# Nanobody recognition of an ArsR-type helix-turn-helix domain

The target is an HTH arsR-type domain-containing protein from the unclassified Parcubacteria group, and the sequence used may be a single domain of it. The site poses a mixed chemical problem: a phenylalanine and a leucine sit among glutamates, amides and small polar residues, spread over helices, strands and loops. A binder has to cover the greasy side chains without stranding their polar neighbors away from water. All structures and binding effects here are inferred by computation, and none has been observed experimentally.

Target sequence: MKYSEVERKYKALANRRRLEIINFLAKESKSTVGVIAEKMKLSFNATSRHLQVLKTSGFVESEQVGLEQYYFIADKNDIFIKHILSIL

Starting nanobody (VHH, 125 residues): QVQLQESGGGLVQPGGSLRLSCAASGLISSIYAVGWFRQAPGKEREFVAMILWRYSVTDYADSVKGRFTISRDNGKNTVYLQMDSLKPEDTAVYYCAALKPYTMDVEDEKEYSSWGQGTQVTVSS

Numbering runs sequentially along each chain and follows no antibody scheme. In the starting model, CDR2 lies against target residues 32–45, while CDR1 and CDR3 reach target L67 and CDR3 also touches target F44 and S48. All substitutions are in the binder. Each variant is made from the best design so far, called the reference, and compared with it.

## The CDR2 edge and the CDR3 flank

The first variant is S30G/D59A/T103A. Binder S30 grazes target L67, T103 grazes target F44, and D59 packs against target N45 and hydrogen-bonds to its backbone. Introducing these substitutions is predicted to lower binding. A59 has no stable contact, binder M50 and V57 come off target F44, and binder Y55 loses its bond to target T32. New bonds from binder D105 and V106 to target N45 apparently do not compensate. Losing the aspartate is a plausible cause, but the three changes cannot be separated here.

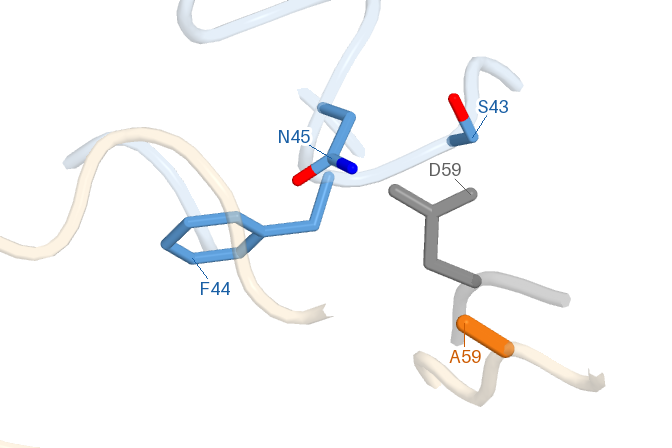
D59A beside target S43, F44 and N45, with the old side chain in gray, the new one in orange and target residues in blue. Throughout, dashed lines are the polar contacts of just the one model drawn; the description keeps to bonds found in a majority of the models.

S56R replaces a CDR2 serine whose backbone hydrogen-bonds to target E38. This variant is predicted to bind more loosely than the reference. R56 keeps the backbone bond and forms no salt bridge with the glutamate. The contacts do not explain the decline.

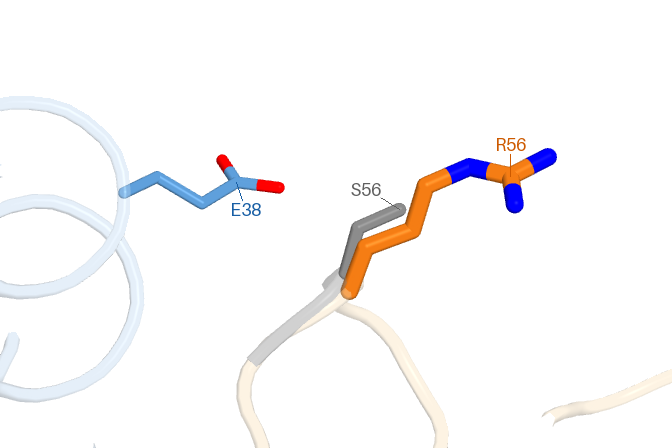
S56R next to target E38.

D105N removes the charge from a CDR3 residue with no stable target contact. Predicted engagement of the target is about unchanged. N105 makes no contact either, which suggests that this charge matters little. The starting design remains the reference.

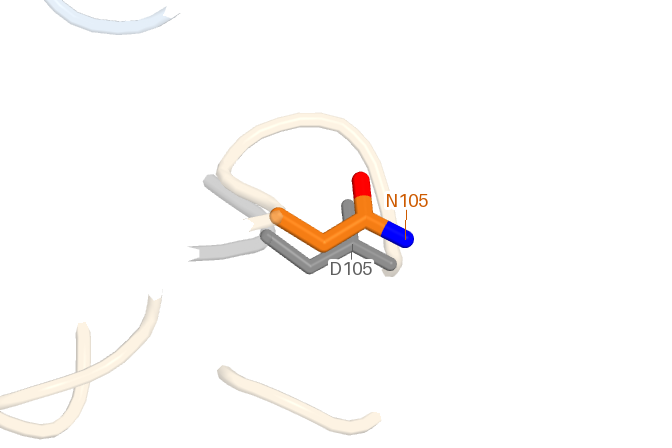
D105N, with no target residue near enough to be drawn.

S56R/E109P/E111Y combines the arginine at position 56, where serine bonds to target E38 through its backbone, with changes to two CDR3 glutamates that lie clear of the target. Computed binding shows a gain over the reference. R56 keeps the backbone bond, P109 and Y111 make no stable contacts, and binder R54 now packs against target E68. Since S56R alone is unfavorable, the gain presumably depends on one or both CDR3 changes, perhaps through loop shape or reduced negative charge. All three substitutions are carried forward in the new reference.

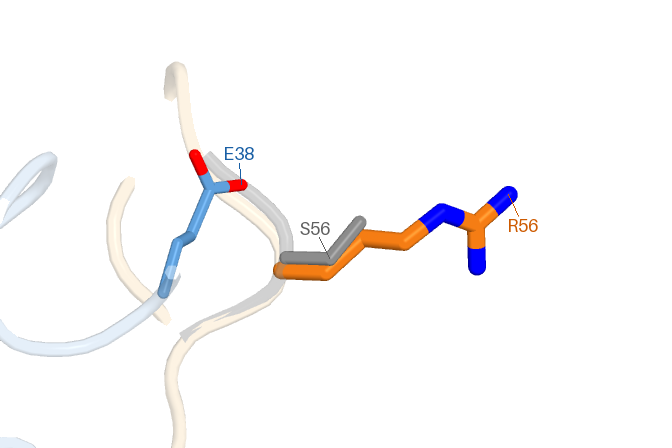
S56R, from the S56R/E109P/E111Y variant, next to target E38.

## Contacts along the target helices

Y55G strips the side chain from a CDR2 tyrosine that packs against target G34, V35 and E38 and hydrogen-bonds to target T32 and E68. The predicted effect is much weaker binding. G55 holds no stable contact, and its neighbors let go too: binder R54 leaves target E68, and binder R56 loses its bond to target E38. Tyrosine probably suits this spot because its ring can lie over the helix at a glycine while its hydroxyl reaches polar partners. Glycine offers neither and may also loosen the loop.

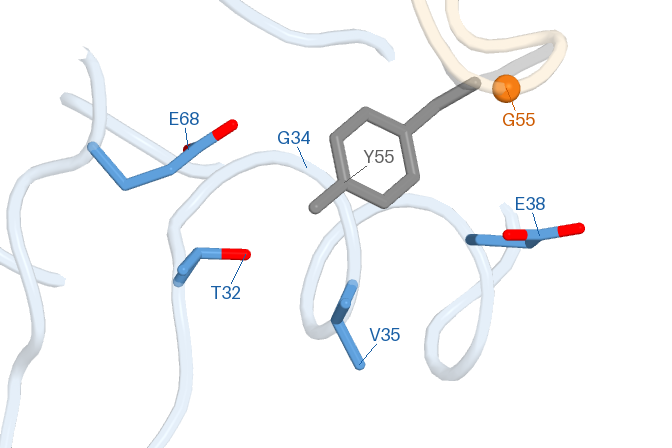
Y55G among target T32, G34, V35, E38 and E68.

M104P puts proline in place of a CDR3 methionine that rests on target S48. This change is expected to lower binding sharply. P104 only brushes target N45, and binder Y102 shifts its packing from target E68 to Q69. Proline lacks the reach of methionine and restricts the backbone, and either difference could spoil the loop's fit to the helix.

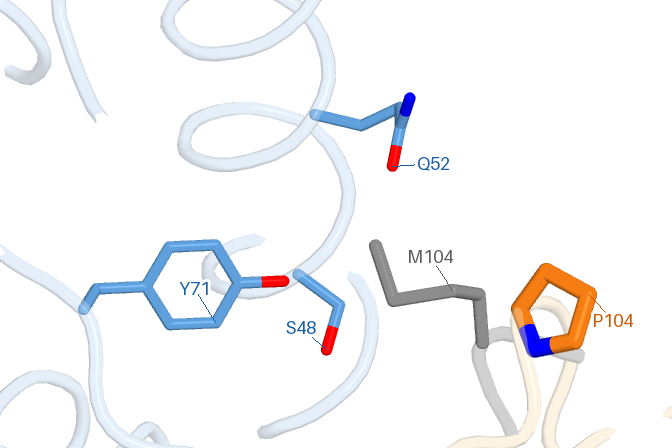
M104P near target S48, Q52 and Y71.

D59S shortens the aspartate that, in this reference, hydrogen-bonds to target S43 and to the backbone of target F44 and N45, and packs against N45. The variant is modelled as a far looser binder. S59 makes only glancing contact with those three residues. Backbone NH groups near the start of a helix are good partners for a carboxylate, and serine is probably too short, besides being uncharged, to take over that role.

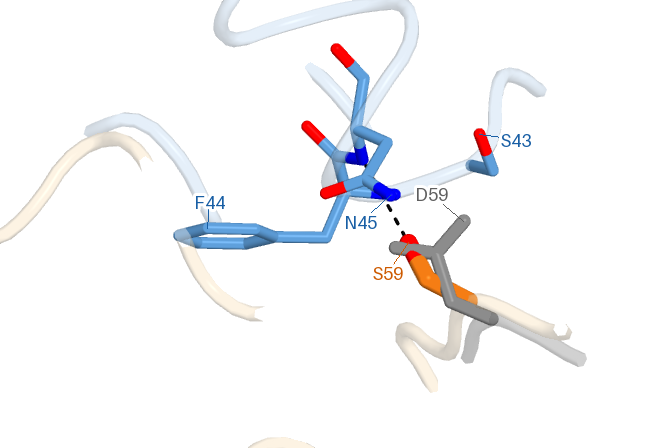
D59S beside target S43, F44 and N45.

D59Y places an aromatic side chain at the same contact with target S43, F44 and N45. Predicted engagement falls steeply. No reliable pose emerges, so the new contacts cannot be described. Together with the serine result, this suggests that a hydroxyl is a poor substitute for a compact carboxylate here, whether the side chain is small or large. The reference keeps Y55, D59 and M104.

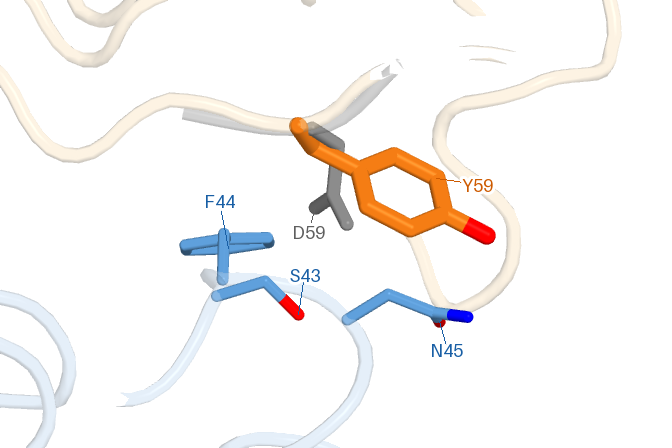
D59Y, with the variant overlaid on the earlier design's pose, beside target S43, F44 and N45.

## The surface around target F44 and E68

R54L replaces a CDR2 arginine that packs against target E68 and forms a salt bridge with it. The computed result is a loss of binding relative to the reference. L54 finds no stable contact. A long, positive side chain plausibly suits this acidic edge better than a hydrophobic one, although the result does not show that the salt bridge itself is needed.

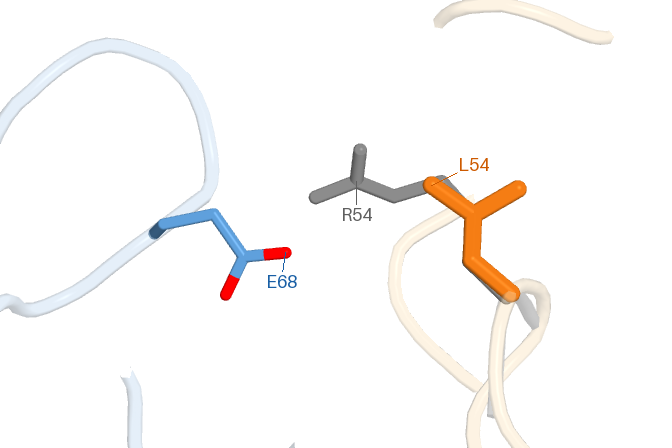
R54L opposite target E68.

L52V trims one carbon from a CDR2 leucine that packs against target F44. Binding is expected to become much weaker. The complex no longer settles into a credible pose. Valine is still hydrophobic but is shorter and branches closer to the backbone, so the inference is that this position needs the reach and shape of leucine to meet the ring.

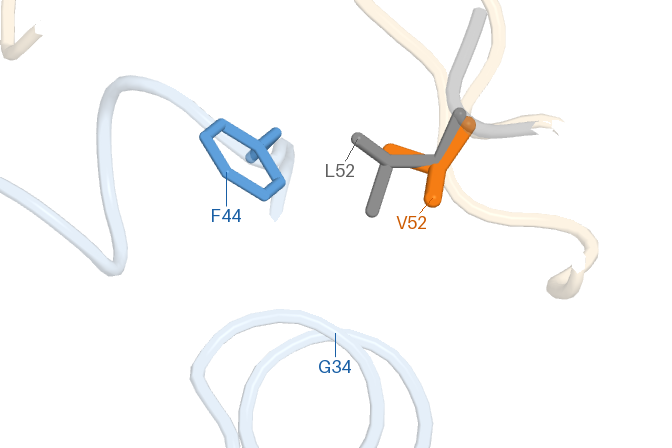
L52V near target G34 and F44.

Y32A removes a CDR1 ring that lies against both target F44 and L67. Introducing alanine is predicted to reduce binding greatly. Again the modelling gives no dependable arrangement of the two chains. The tyrosine spans two prominent hydrophobic side chains of the site, and a methyl group presumably leaves a gap between them.

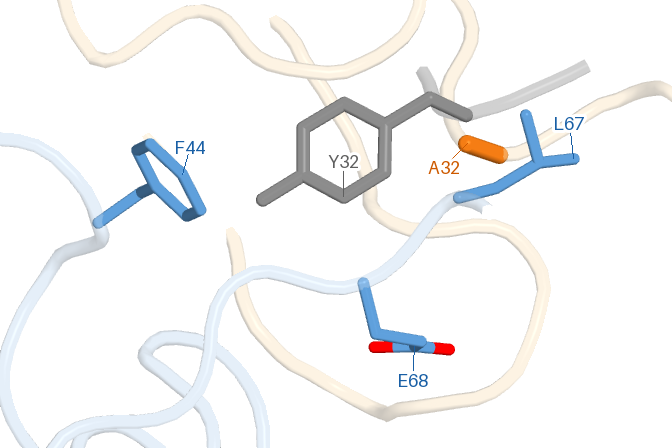
Y32A near target F44, L67 and E68.

V57I adds one carbon to a CDR2 valine that packs against target A37, E38 and F44. The variant is expected to bind far more loosely than the reference. I57 touches the same three residues, but binder Y55 and R56 lose their contacts with target E38, and binder R54 stops packing against target E68. The space appears to be full already, so the extra bulk may lever CDR2 away from the helix.

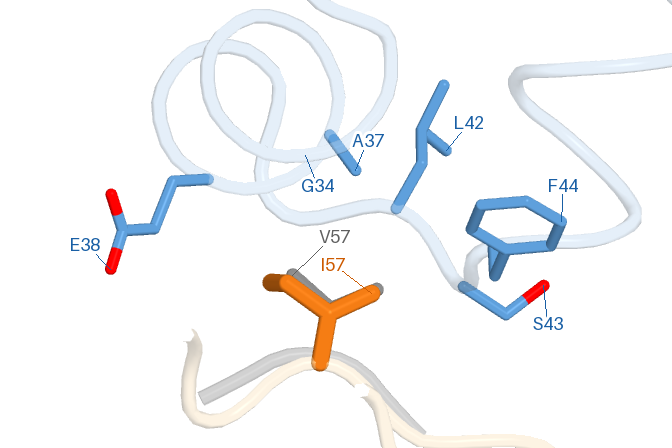
V57I among target G34, A37, E38, L42, S43 and F44.

M104D substitutes a short acidic residue for the methionine on target S48. Modelled engagement of the target declines. The binder adopts a different pose, in which D104 packs against target L42, A46 and H50, hydrogen-bonds to H50 and makes a backbone hydrogen bond with target R49. These contacts belong to another binding arrangement and add nothing to the original one. With proline also unfavorable, the original pose seems to prefer a long, flexible, nonpolar side chain here.

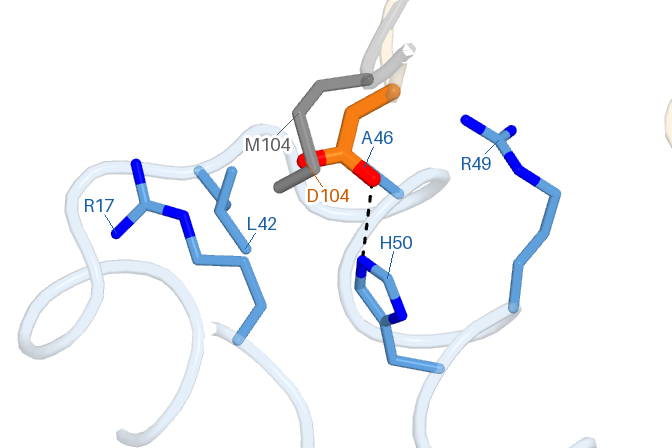
M104D, with the old binder overlaid on the new pose, near target R17, L42, A46, R49 and H50.

L52D/R54K/T58I changes three CDR2 residues: L52 on target F44, R54 at target E68, and T58, which pairs backbone to backbone with target F44. The computed outcome is a large loss of binding. No trustworthy pose is found. A carboxylate against a phenyl ring is an obvious suspect, given the sensitivity of position 52, but K54 and I58 may contribute. The reference is still the S56R/E109P/E111Y design.

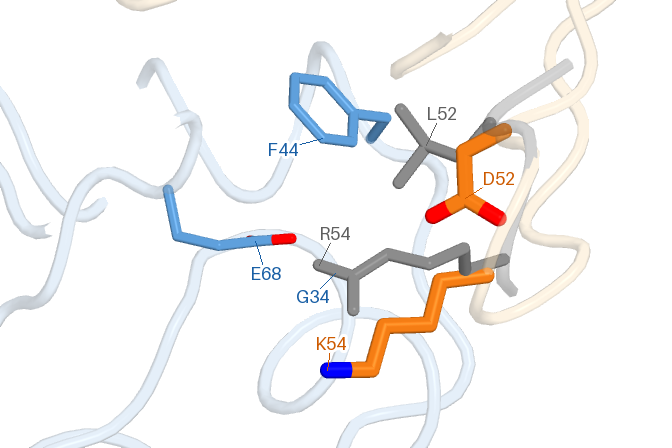
L52D and R54K near target G34, F44 and E68.

## The target loop at L67

S30T adds a methyl group to a CDR1 serine at the fringe of target L67. Predicted binding becomes neither stronger nor weaker. T30 makes the same marginal contact, and binder D59 gains packing against target F44. Binder R54 loses both its packing and its salt bridge with target E68 at no evident net cost, so that pairing is probably not essential. The reference keeps S30.

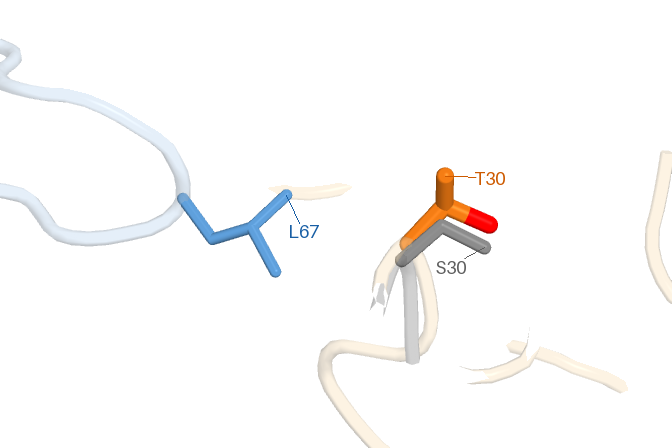
S30T beside target L67.

K100S shortens a CDR3 lysine that has no stable target contact. Introducing serine is predicted to raise binding. S100 itself just grazes target L67, and the larger change is at binder Y102, which now packs against target V33 and F44 and pairs its backbone with that of target L67. Y102 gives up target Q64, binder D59 loses its bond to target S43, and binder R54 stops packing against target E68. Removing the long, charged side chain may let CDR3 seat its tyrosine more deeply. K100S is carried forward in the new reference.

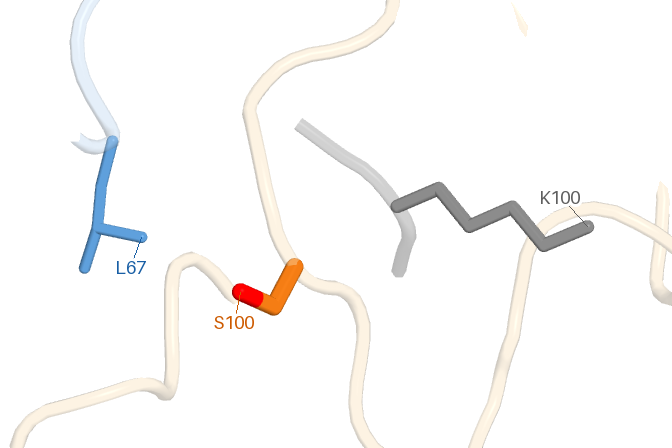
K100S beside target L67.

P101R replaces a CDR3 proline that packs against target Q64 and L67. The variant is predicted to bind more tightly than the reference. R101 trades that packing for a hydrogen bond to target Q64, and binder Y102 gains a hydrogen bond to target S48. Arginine is a long donor well suited to a glutamine carbonyl, and releasing the proline's backbone constraint may also help Y102 adjust. P101R is retained.

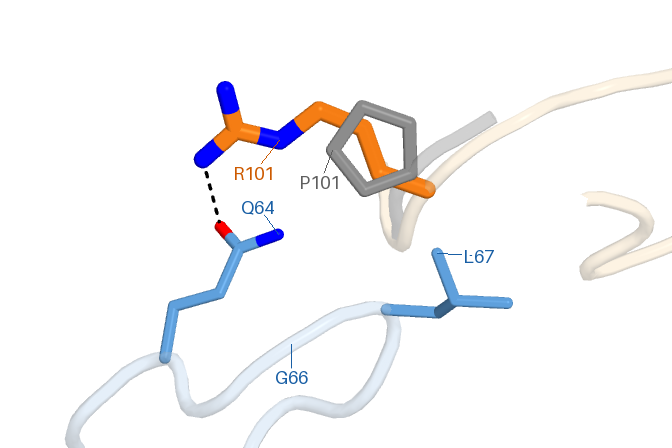
P101R near target Q64, G66 and L67.

## What the interface asks of a binder

The best design overall is S56R/K100S/P101R/E109P/E111Y. It is predicted to bind far better than the starting nanobody, and its interface is modelled with confidence.

Final sequence: QVQLQESGGGLVQPGGSLRLSCAASGLISSIYAVGWFRQAPGKEREFVAMILWRYRVTDYADSVKGRFTISRDNGKNTVYLQMDSLKPEDTAVYYCAALSRYTMDVEDPKYYSSWGQGTQVTVSS

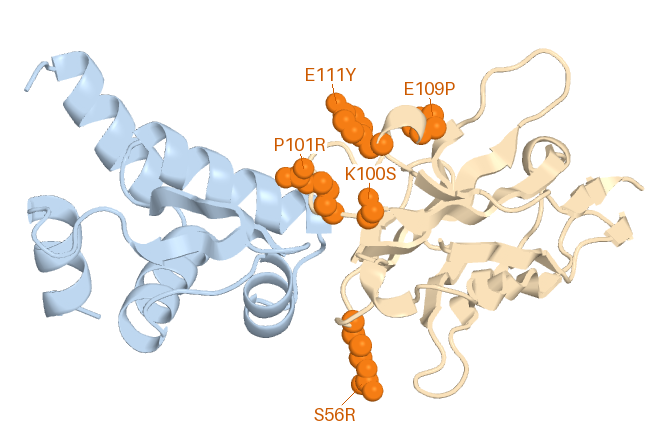
The whole final complex, with the target in pale blue, the binder in pale orange and the side chains that differ from the start as orange spheres.

The predictions favor a closely fitted hydrophobic shell around target F44, formed by binder Y32, M50, L52, V57, Y102 and V106. They favor a large ring at position 32, leucine at 52 and valine at 57. At the last two positions, a single carbon removed or added, respectively, is expected to be very costly.

Around that shell, the models prefer binder Y55 across target G34, V35 and E38, a carboxylate at binder 59 facing the backbone of target N45, and a long nonpolar residue at binder 104 over target S48 and Q52. Binder T58 and Y102 add backbone pairing with target F44 and L67. In CDR3, a small residue at 100 followed by arginine at 101 is favored, apparently helping Y102 settle while target Q64 gains a donor. Binder positions 30 and 105 tolerate the conservative changes tried, and R56 has support only together with P109 and Y111.

The predictions argue against stripping the rings from binder 32 or 55, replacing the aspartate at 59, and placing leucine at 54 or either proline or aspartate at 104. Residues with no stable contact still deserve attention, because they may govern how the contacting loops sit on the target.